Scientist: The target is a DUF4363 family protein from Bacillota: MKKELIAGTLLILLLAASYYNVYWLDRFVGELEDEVILSRACMEAGQFTDAEASLRRAIDRWIAADGYTHIFIRHSEIDSATDAFYDLLSDVKARDTESAVGSTEKVMAHLQGLVGMERPTLGSIF

The starting binder is a nanobody, numbered sequentially along its chain: DVQLVESGGGLVQPGGSLRLSCAASESIYGLRILAWYRQGPGEQRELVAVILRRGYTYYADSVKGRFTISRDNAKNMVYLLMSNLRPEDTAVYYCNRDPSGPWGQGTQVTVSS

This is the structural model for those sequences.
């Protein structure tokens, strides 16, 4: 009886933590995407200081969450996304709008990849 | 493709207010970015205000504190409330989601002085 209750409680806690993780990651990634998209819009409008400020907010949030993201995301995926962010920052600081558009697409692909991990399995429930 | 149609422009006196509207042909809920641009006589088109899907806003320095962008996803509308208008705000105003894509006709705002 006590062991079944402990096991049931642990299972419920794991399911709750898994659900919270999906919610948090989706919200977190969405906030990063918003700043990156705003940075691109500023670059295309010739407002380079504002573009850099927006991108640096995204990078700061990404770096600040490092401990938490390592719980859910492989080190190689985190490193790849971090590299893509800094490649984009280099383009923004150089005021190279053409390169920044391509680098933005790479950052967005990395971010979308982070949230896409949970999708394909449940189409098979039926 | 979402079509965006601007309206609400007109002639106003300096210090006056005007609200521009941007009607979308289909749902704007999924659009990550919606923006107002303006182009004065003989000038390049400039970014005025941005609103992102999650509600973040950005304003050019020349309009901060005077203009407010908003979106109404239920009505598929984007608004630009312009307050304390100056003659320098005279321009054709455009609503757009993709600066490389097609532009609408825009709506003329004239601040007489």
């Amino acid at each position: 009886m006590k062991k079944e209750l402990i096991a049931g409680t642990l299972l419920i806690l794991l399911l709750a933590a898994s659900y919270y993780n999906v919610y948090w990651l989706d919200r977190f990634v969405g906030e990063l995407e918003d700043e990156v998209i705003l940075s691109r819009a500023c670059m295309e409008a010739g407002q380079f200081t504002d573009a850099e400020a927006s991108l640096r907010r995204a990078i700061d949030r990404w770096i600040a969450a490092d401990g938490y993201t390592h719980i859910f995301i492989r080190h190689s995926e985190i490193d790849s996304a971090t590299d893509a962010f800094y490649d984009l920052l280099s383009d923004v600081k150089a005021r190279d709008t053409e390169s920044a558009v391509g680098s933005t697409e790479k950052v967005m692909a990395h971010l979308q990849g982070l949230v896409g991990m949970e999708r394909p399995t449940l189409g098979s429930i039926f | 493709d979402v079509q965006l149609v601007e309206s609400g422009g007109g002639l106003v006196q300096p210090g006056g207010s005007l609200r521009l509207s941007c009607a979308a042909s289909e749902s704007i809920y999924g659009l990550r970015i919606l923006a107002w641009y303006r182009q004065g006589p003989g000038e390049q088109r400039e970014l005025v205000a941005v609103i992102l899907r999650r509600g973040y806003t950005y304003y050019a320095d020349s309009v901060k504190g005077r203009f407010t962008i908003s979106r109404d996803n239920a009505k598929n509308m984007v608004y630009l409330l312009m307050s304390n208008l100056r003659p320098e705000d005279t321009a054709v105003y455009y609503c757009n989601r993709d600066p490389s894509g097609p532009w609408g006709q825009g709506t003329q705002v004239t601040v007489s002085s």

Nothing here is measured in a lab: the structures and the effect of each edit are all computed predictions.

The first trial pairs Ile33→Val in CDR1 with Tyr58→Ser in CDR2. Ile33 rests on the target's Ile37, while Tyr58 lies against its Leu38, Cys42 and Asp50 and hydrogen-bonds to Gln47 and Asp50. What's the verdict?

Colleague: Unfavorable: much weaker predicted binding, with no reliable placement on the target. Both edits remove nonpolar surface, which may cost packing, but their effects can't be separated.

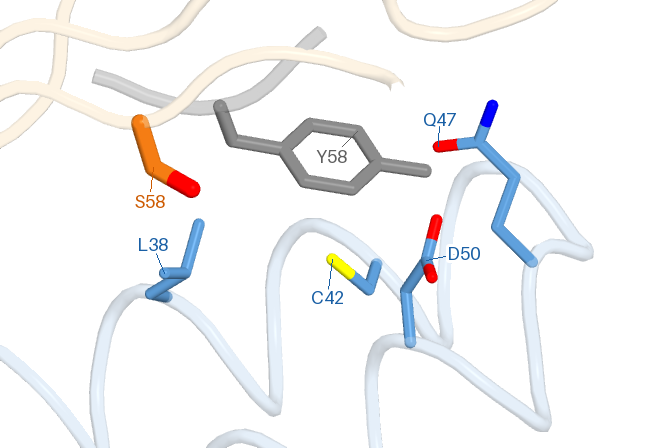
Tyr58→Ser beside the target's Leu38, Cys42, Gln47 and Asp50, with the old side chain gray, the new one orange and target residues blue. Throughout, dashed lines are the polar contacts of just the one model drawn; the text goes by what most predictions agree on, which may be fewer bonds.

Scientist: In CDR2, Leu52 sits against the target's Asp34. Does Leu52→Ala make the binder bind better?

Colleague: No, it's predicted to bind worse, and its position becomes uncertain. Alanine's lone methyl group probably leaves a gap that nothing in this design makes up for.

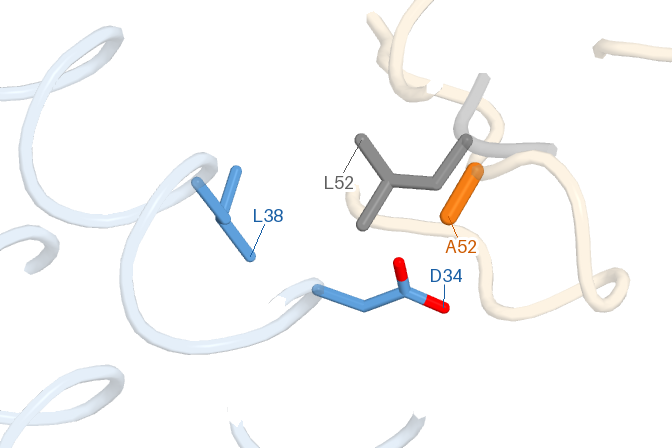
Leu52→Ala near the target's Asp34 and Leu38.

Scientist: Ile33→Thr with Tyr58→Val changes the side chains on the target's Ile37 and its Leu38, Cys42, Gln47 and Asp50 patch. Should I worry about binding?

Colleague: No, the prediction is about the same, although the binder shifts. Thr33 only grazes Ile37, and Val58 meets the target's Ala41 and Cys42. The binder's Val50 moves from Leu38 to Ala41, and its Pro99 leaves Glu44. Its Arg32 gains a salt bridge to Asp34 and its Tyr37 a hydrogen bond to Glu44, which may offset the losses. We keep the starting design.

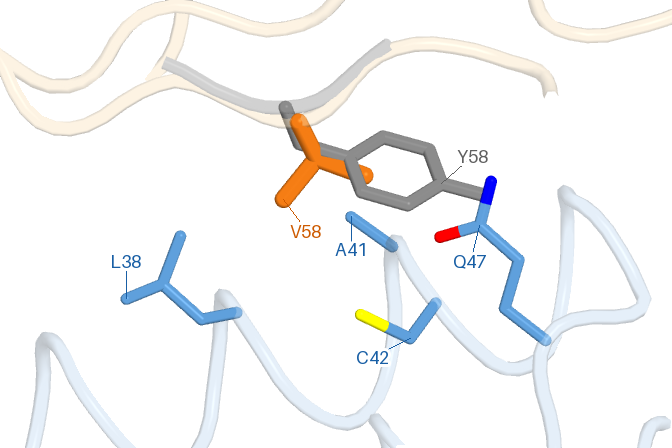
Tyr58→Val, with the old binder overlaid on the new pose, near the target's Leu38, Ala41, Cys42 and Gln47.

Scientist: Arg54 in CDR2 lies over the target's Gly30. Before I order Arg54→Asp, does it hurt binding?

Colleague: Yes, predicted binding suffers, and no dependable pose emerges. The target's Asp26, Glu31 and Asp34 make this stretch acidic, so a short, negative side chain is probably repelled.

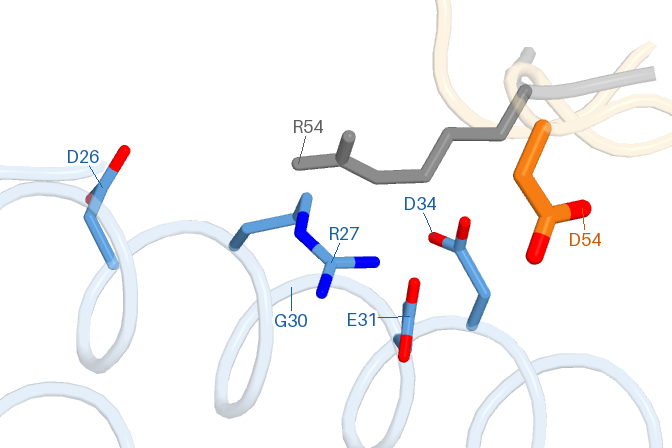
Arg54→Asp near the target's Asp26, Arg27, Gly30, Glu31 and Asp34.

Scientist: Would Tyr58→Asn alone disrupt binding? It replaces the ring on the target's Leu38 and Cys42 and the hydrogen bonds to Gln47 and Asp50.

Colleague: Yes, binding is predicted to weaken, with no clear docking position. Asparagine can hydrogen-bond, but it likely covers that nonpolar patch poorly, whereas the valine tolerated earlier is at least hydrophobic.

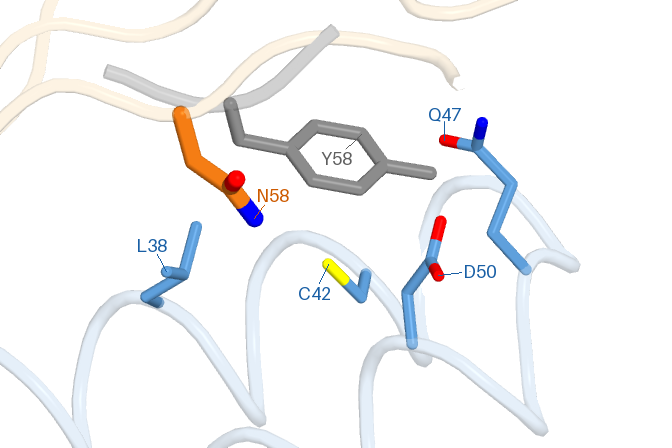
Tyr58→Asn beside the target's Leu38, Cys42, Gln47 and Asp50.

Scientist: Now Leu52→Ala comes with Tyr56→Thr, also in CDR2. Leu52 contacts the target's Asp34, and Tyr56 just brushes its Glu35. Could this cost some grip?

Colleague: No, the predicted grip tightens greatly, making this the best design so far. The binder shifts, and Ala52 and Thr56 both settle against Asp34, with Thr56 adding side-chain and backbone hydrogen bonds. The binder's Arg54 forms a salt bridge with Asp26. Its Arg32 swaps Glu33 for Glu105, though it nears the target's positive Arg40, and Tyr58 loses its bond to Gln47. Since Ala52 alone does worse, the gain seems to need Thr56. Perhaps the two smaller residues let the loop close around Asp34.

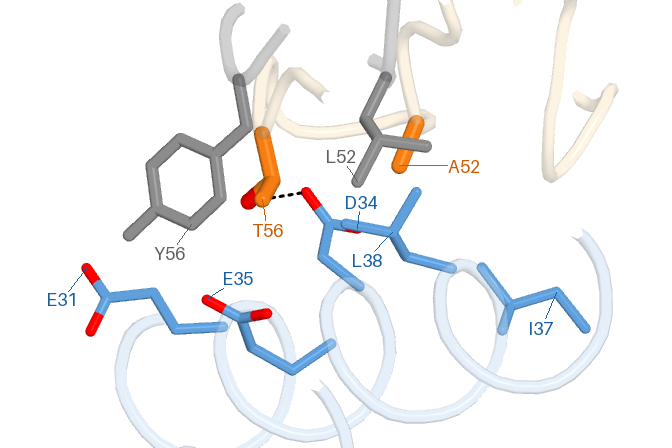
Tyr56→Thr and Leu52→Ala near the target's Glu31, Asp34, Glu35, Ile37 and Leu38.

Scientist: From that design, what's the verdict on Thr56→Pro with Tyr58→Leu? Thr56 bonds to the target's Asp34, and Tyr58 spans its Leu38, Cys42 and Asp50.

Colleague: Unfavorable: predicted binding falls sharply. Pro56 merely skims Leu38, and Leu58 keeps only Cys42. The binder's Arg32 returns from Glu105 to Glu33, and Pro99 leaves Glu44. Proline has neither a hydroxyl nor a backbone NH to offer Asp34, but either edit could be responsible.

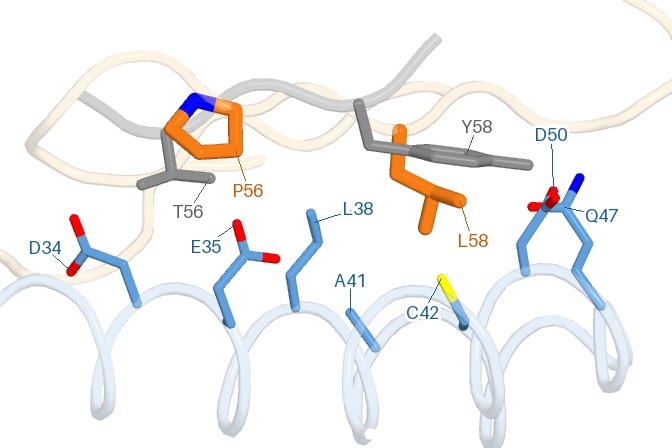
Tyr58→Leu and Thr56→Pro near the target's Asp34, Leu38, Cys42 and Asp50.

Scientist: Tyr58 covers the target's Leu38 and Cys42 and hydrogen-bonds to Asp50. Does Tyr58→Trp make it bind better?

Colleague: Yes, predicted binding goes up, and this becomes the best design so far. Trp58 keeps those contacts and also lies against Gln47. Its larger ring probably covers the patch more fully while still supplying a hydrogen-bond donor for Asp50.

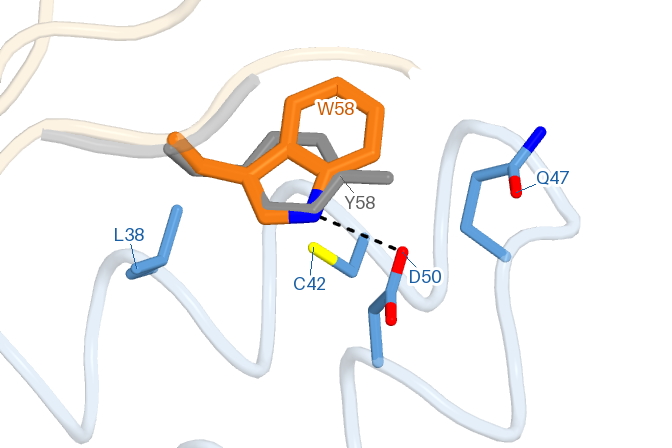
Tyr58→Trp against the target's Leu38, Cys42, Gln47 and Asp50.

Scientist: Arg53 in CDR2 hardly reaches the target's Asp34, and Pro99 in CDR3 rests on its Glu44. Should I worry about Arg53→Tyr with Pro99→His?

Colleague: Yes, binding is predicted to worsen. Tyr53 makes a backbone hydrogen bond to Asp34, and His99 still meets Glu44, so the local contacts don't explain it. The binder's Arg32 does move away from Arg40 and lose its Glu105 salt bridge, which may matter.

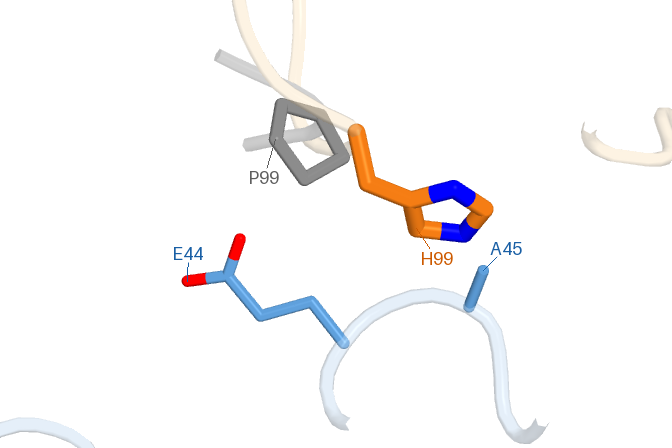
Pro99→His beside the target's Glu44 and Ala45.

Scientist: Before Arg53→Ser with Thr56→Glu goes on the order sheet, does it hurt? Arg53 grazes the target's Asp34, while Thr56 is hydrogen-bonded to it.

Colleague: Yes, predicted binding suffers badly. Ser53 gains a hydrogen bond to Asp34, but Glu56 loses threonine's bonds and sits near the target's Glu35. The binder's Arg32 also leaves Glu105 and Met108 for Glu33. Repulsion between the glutamates is plausible, though this trial doesn't isolate it.

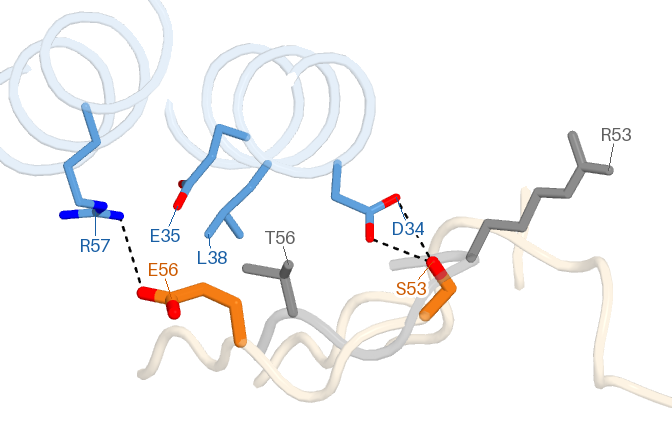
Thr56→Glu and Arg53→Ser near the target's Asp34, Glu35 and Leu38.

Scientist: Arg54 now pairs with the target's Asp26, lies along Gly30 and Asp34, and bonds to Asp34 through its backbone. Would Arg54→Asp disrupt binding here?

Colleague: Yes, severely in the prediction, leaving no trustworthy pose. Aspartate likely gives up packing and brings negative charge to an acidic surface, as in the starting design.

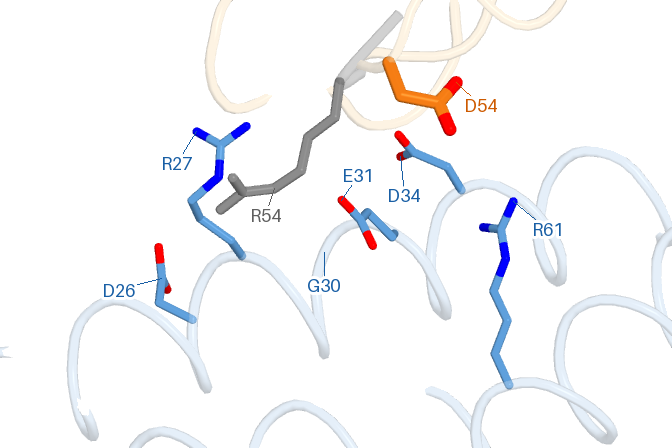
Arg54→Asp near the target's Asp26, Gly30, Glu31 and Asp34.

Scientist: Val50 in CDR2 touches the target's Leu38. Could Val50→Ile cost any grip?

Colleague: No, the modelled grip stays about as before. Ile50 meets the same Leu38, so the extra carbon seems to fit without adding anything useful. Val50 stays.

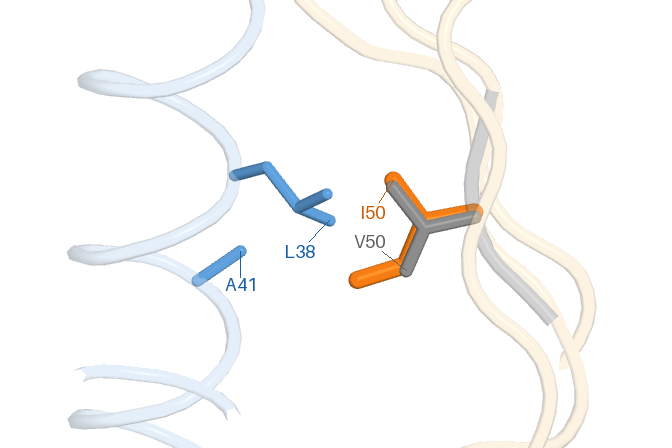
Val50→Ile beside the target's Leu38 and Ala41.

Scientist: What's the verdict on Arg54→Tyr with Pro99→Val? Arg54 contacts the target's Asp26, Gly30 and Asp34, and Pro99 its Glu44.

Colleague: Indifferent: no real predicted change, so neither edit is kept. Val99 still touches Glu44. Tyr54 loses the Asp26 salt bridge but retains the packing on Gly30 and Asp34 and the backbone bond. That suggests position 54 can do without positive charge if a large side chain covers the space above the glycine.

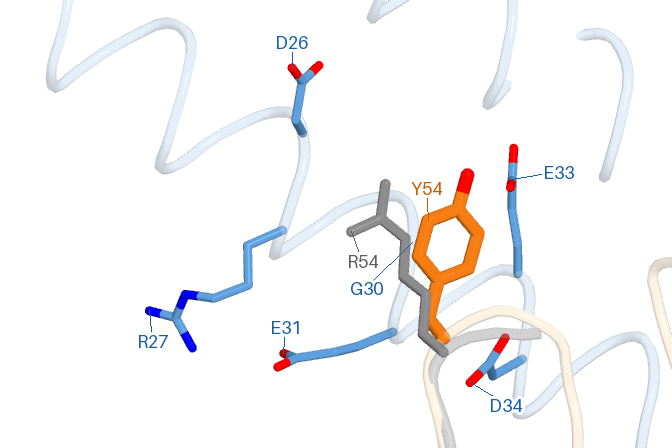
Arg54→Tyr near the target's Asp26, Gly30 and Asp34.

Scientist: Does Ile33→Leu with Thr56→Asn improve binding? Ile33 sits on the target's Ile37, and Thr56 holds its Asp34.

Colleague: No, it's predicted to bind worse. Leu33 still meets Ile37. Asn56 keeps the packing and backbone bond at Asp34 and reaches Leu38, but its side chain now bonds to Glu35. Losing threonine's side-chain bond to Asp34 may be the cost, though Leu33 could contribute.

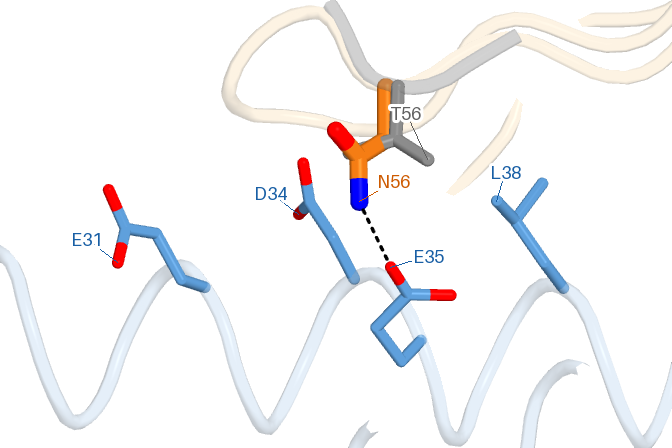
Thr56→Asn near the target's Glu31, Asp34, Glu35 and Leu38.

Scientist: Arg53 has little contact with the target's Asp34, while Trp58 covers its Leu38, Cys42, Gln47 and Asp50. Is Arg53→Lys with Trp58→Tyr cause for worry?

Colleague: Yes, computed binding declines. Lys53 makes a backbone bond to Asp34, and Tyr58 touches the same residues as tryptophan, so the contacts offer little explanation. The result agrees with the earlier preference for the larger ring, but lysine's share is unknown.

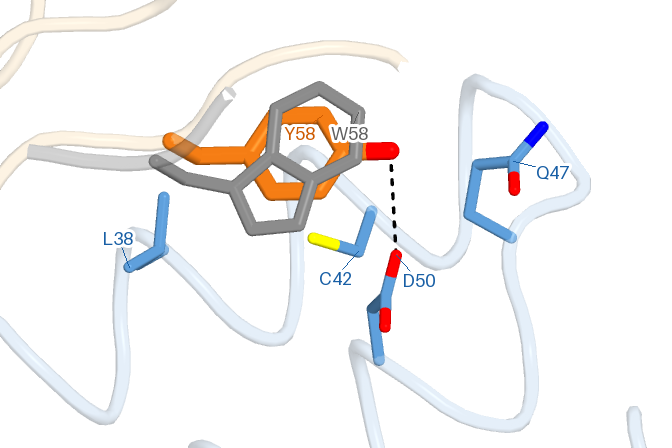
Trp58→Tyr against the target's Leu38, Cys42, Gln47 and Asp50.

Scientist: Ala52 sits against the target's Asp34, and Arg54 stretches across Asp34 and Gly30 to Asp26. Before I order Ala52→Thr with Arg54→Ser, does it hurt binding?

Colleague: Yes, predicted binding drops steeply, and the binder shifts. Thr52 still touches Asp34 and Ser54 hydrogen-bonds to it, but the Asp26 and Gly30 contacts vanish. The binder's Gly55 loses its backbone bond to Asp34, and Arg32 trades Glu105 for Glu33. Crowding at 52, lost coverage at 54, or both may unseat the loop.

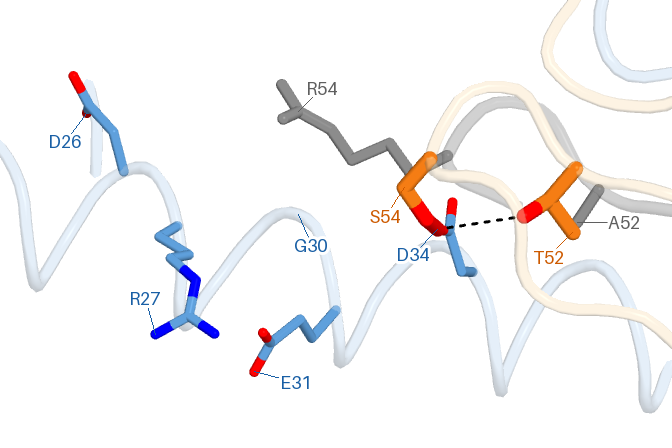
Arg54→Ser and Ala52→Thr near the target's Asp26, Gly30 and Asp34.

Scientist: Would Ile33→Met with Ser100→Asn disrupt binding? Ile33 rests on the target's Ile37, and Ser100 in CDR3 has no lasting contact.

Colleague: No, it enhances predicted binding, giving a new best design so far. Met33 stays on Ile37, Asn100 lightly brushes the target's Glu44, and Thr56 gains contact with Leu38. Flexible methionine may fit Ile37 better, but neither edit can take the credit alone.

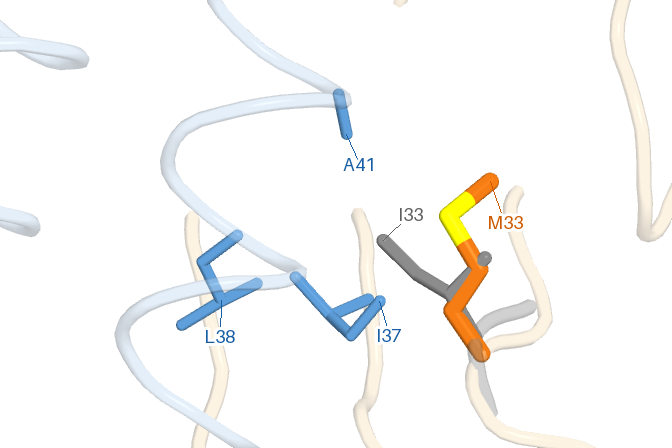
Ile33→Met beside the target's Ile37, Leu38 and Ala41.

Scientist: Which design is best overall?

Colleague: That one, carrying Ile33→Met, Leu52→Ala, Tyr56→Thr, Tyr58→Trp and Ser100→Asn. It has a confidently modelled interface and far better predicted binding than the start. Its sequence is: DVQLVESGGGLVQPGGSLRLSCAASESIYGLRMLAWYRQGPGEQRELVAVIARRGTTWYADSVKGRFTISRDNAKNMVYLLMSNLRPEDTAVYYCNRDPNGPWGQGTQVTVSS

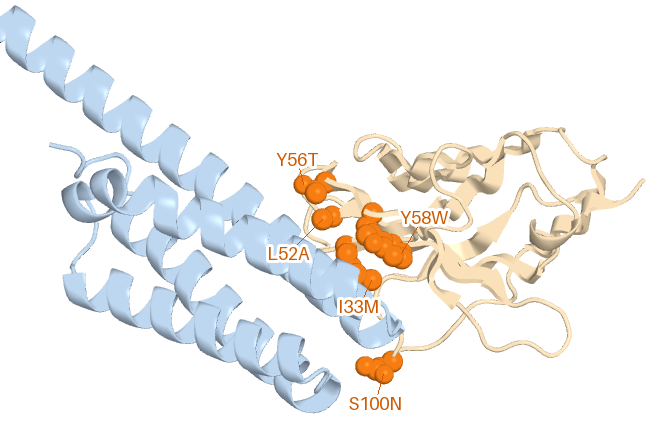
The whole final complex, with the target pale blue, the binder pale orange and side chains that differ from the start as orange spheres.

Scientist: So what does this target want from a binder?

Colleague: The predictions favor a CDR2 fitted around the target's Asp34, with backbone hydrogen bonds from binder positions 53 to 56. They favor small Ala52 together with Thr56, whose hydroxyl bonds to that aspartate. Position 54 does best with a large residue over the target's Gly30, arginine or apparently tyrosine. Position 58 prefers tryptophan, covering the target's Leu38 and Cys42 and bonding to Asp50.

Nonpolar side chains complete the interface: the binder's Met33 on Ile37, valine or isoleucine at 50 on Leu38, and framework Leu47 on Ala41 and Ala45. The binder's Arg32 pairs with the target's Glu105, a salt bridge missing from several designs with weaker predicted binding.

The predictions argue against aspartate at 54, asparagine at 58, and shrinking Leu52 while Tyr56 remains. Proline, glutamate or asparagine at 56 and serine at 54 or 58 also look best avoided, though that evidence comes only from paired edits.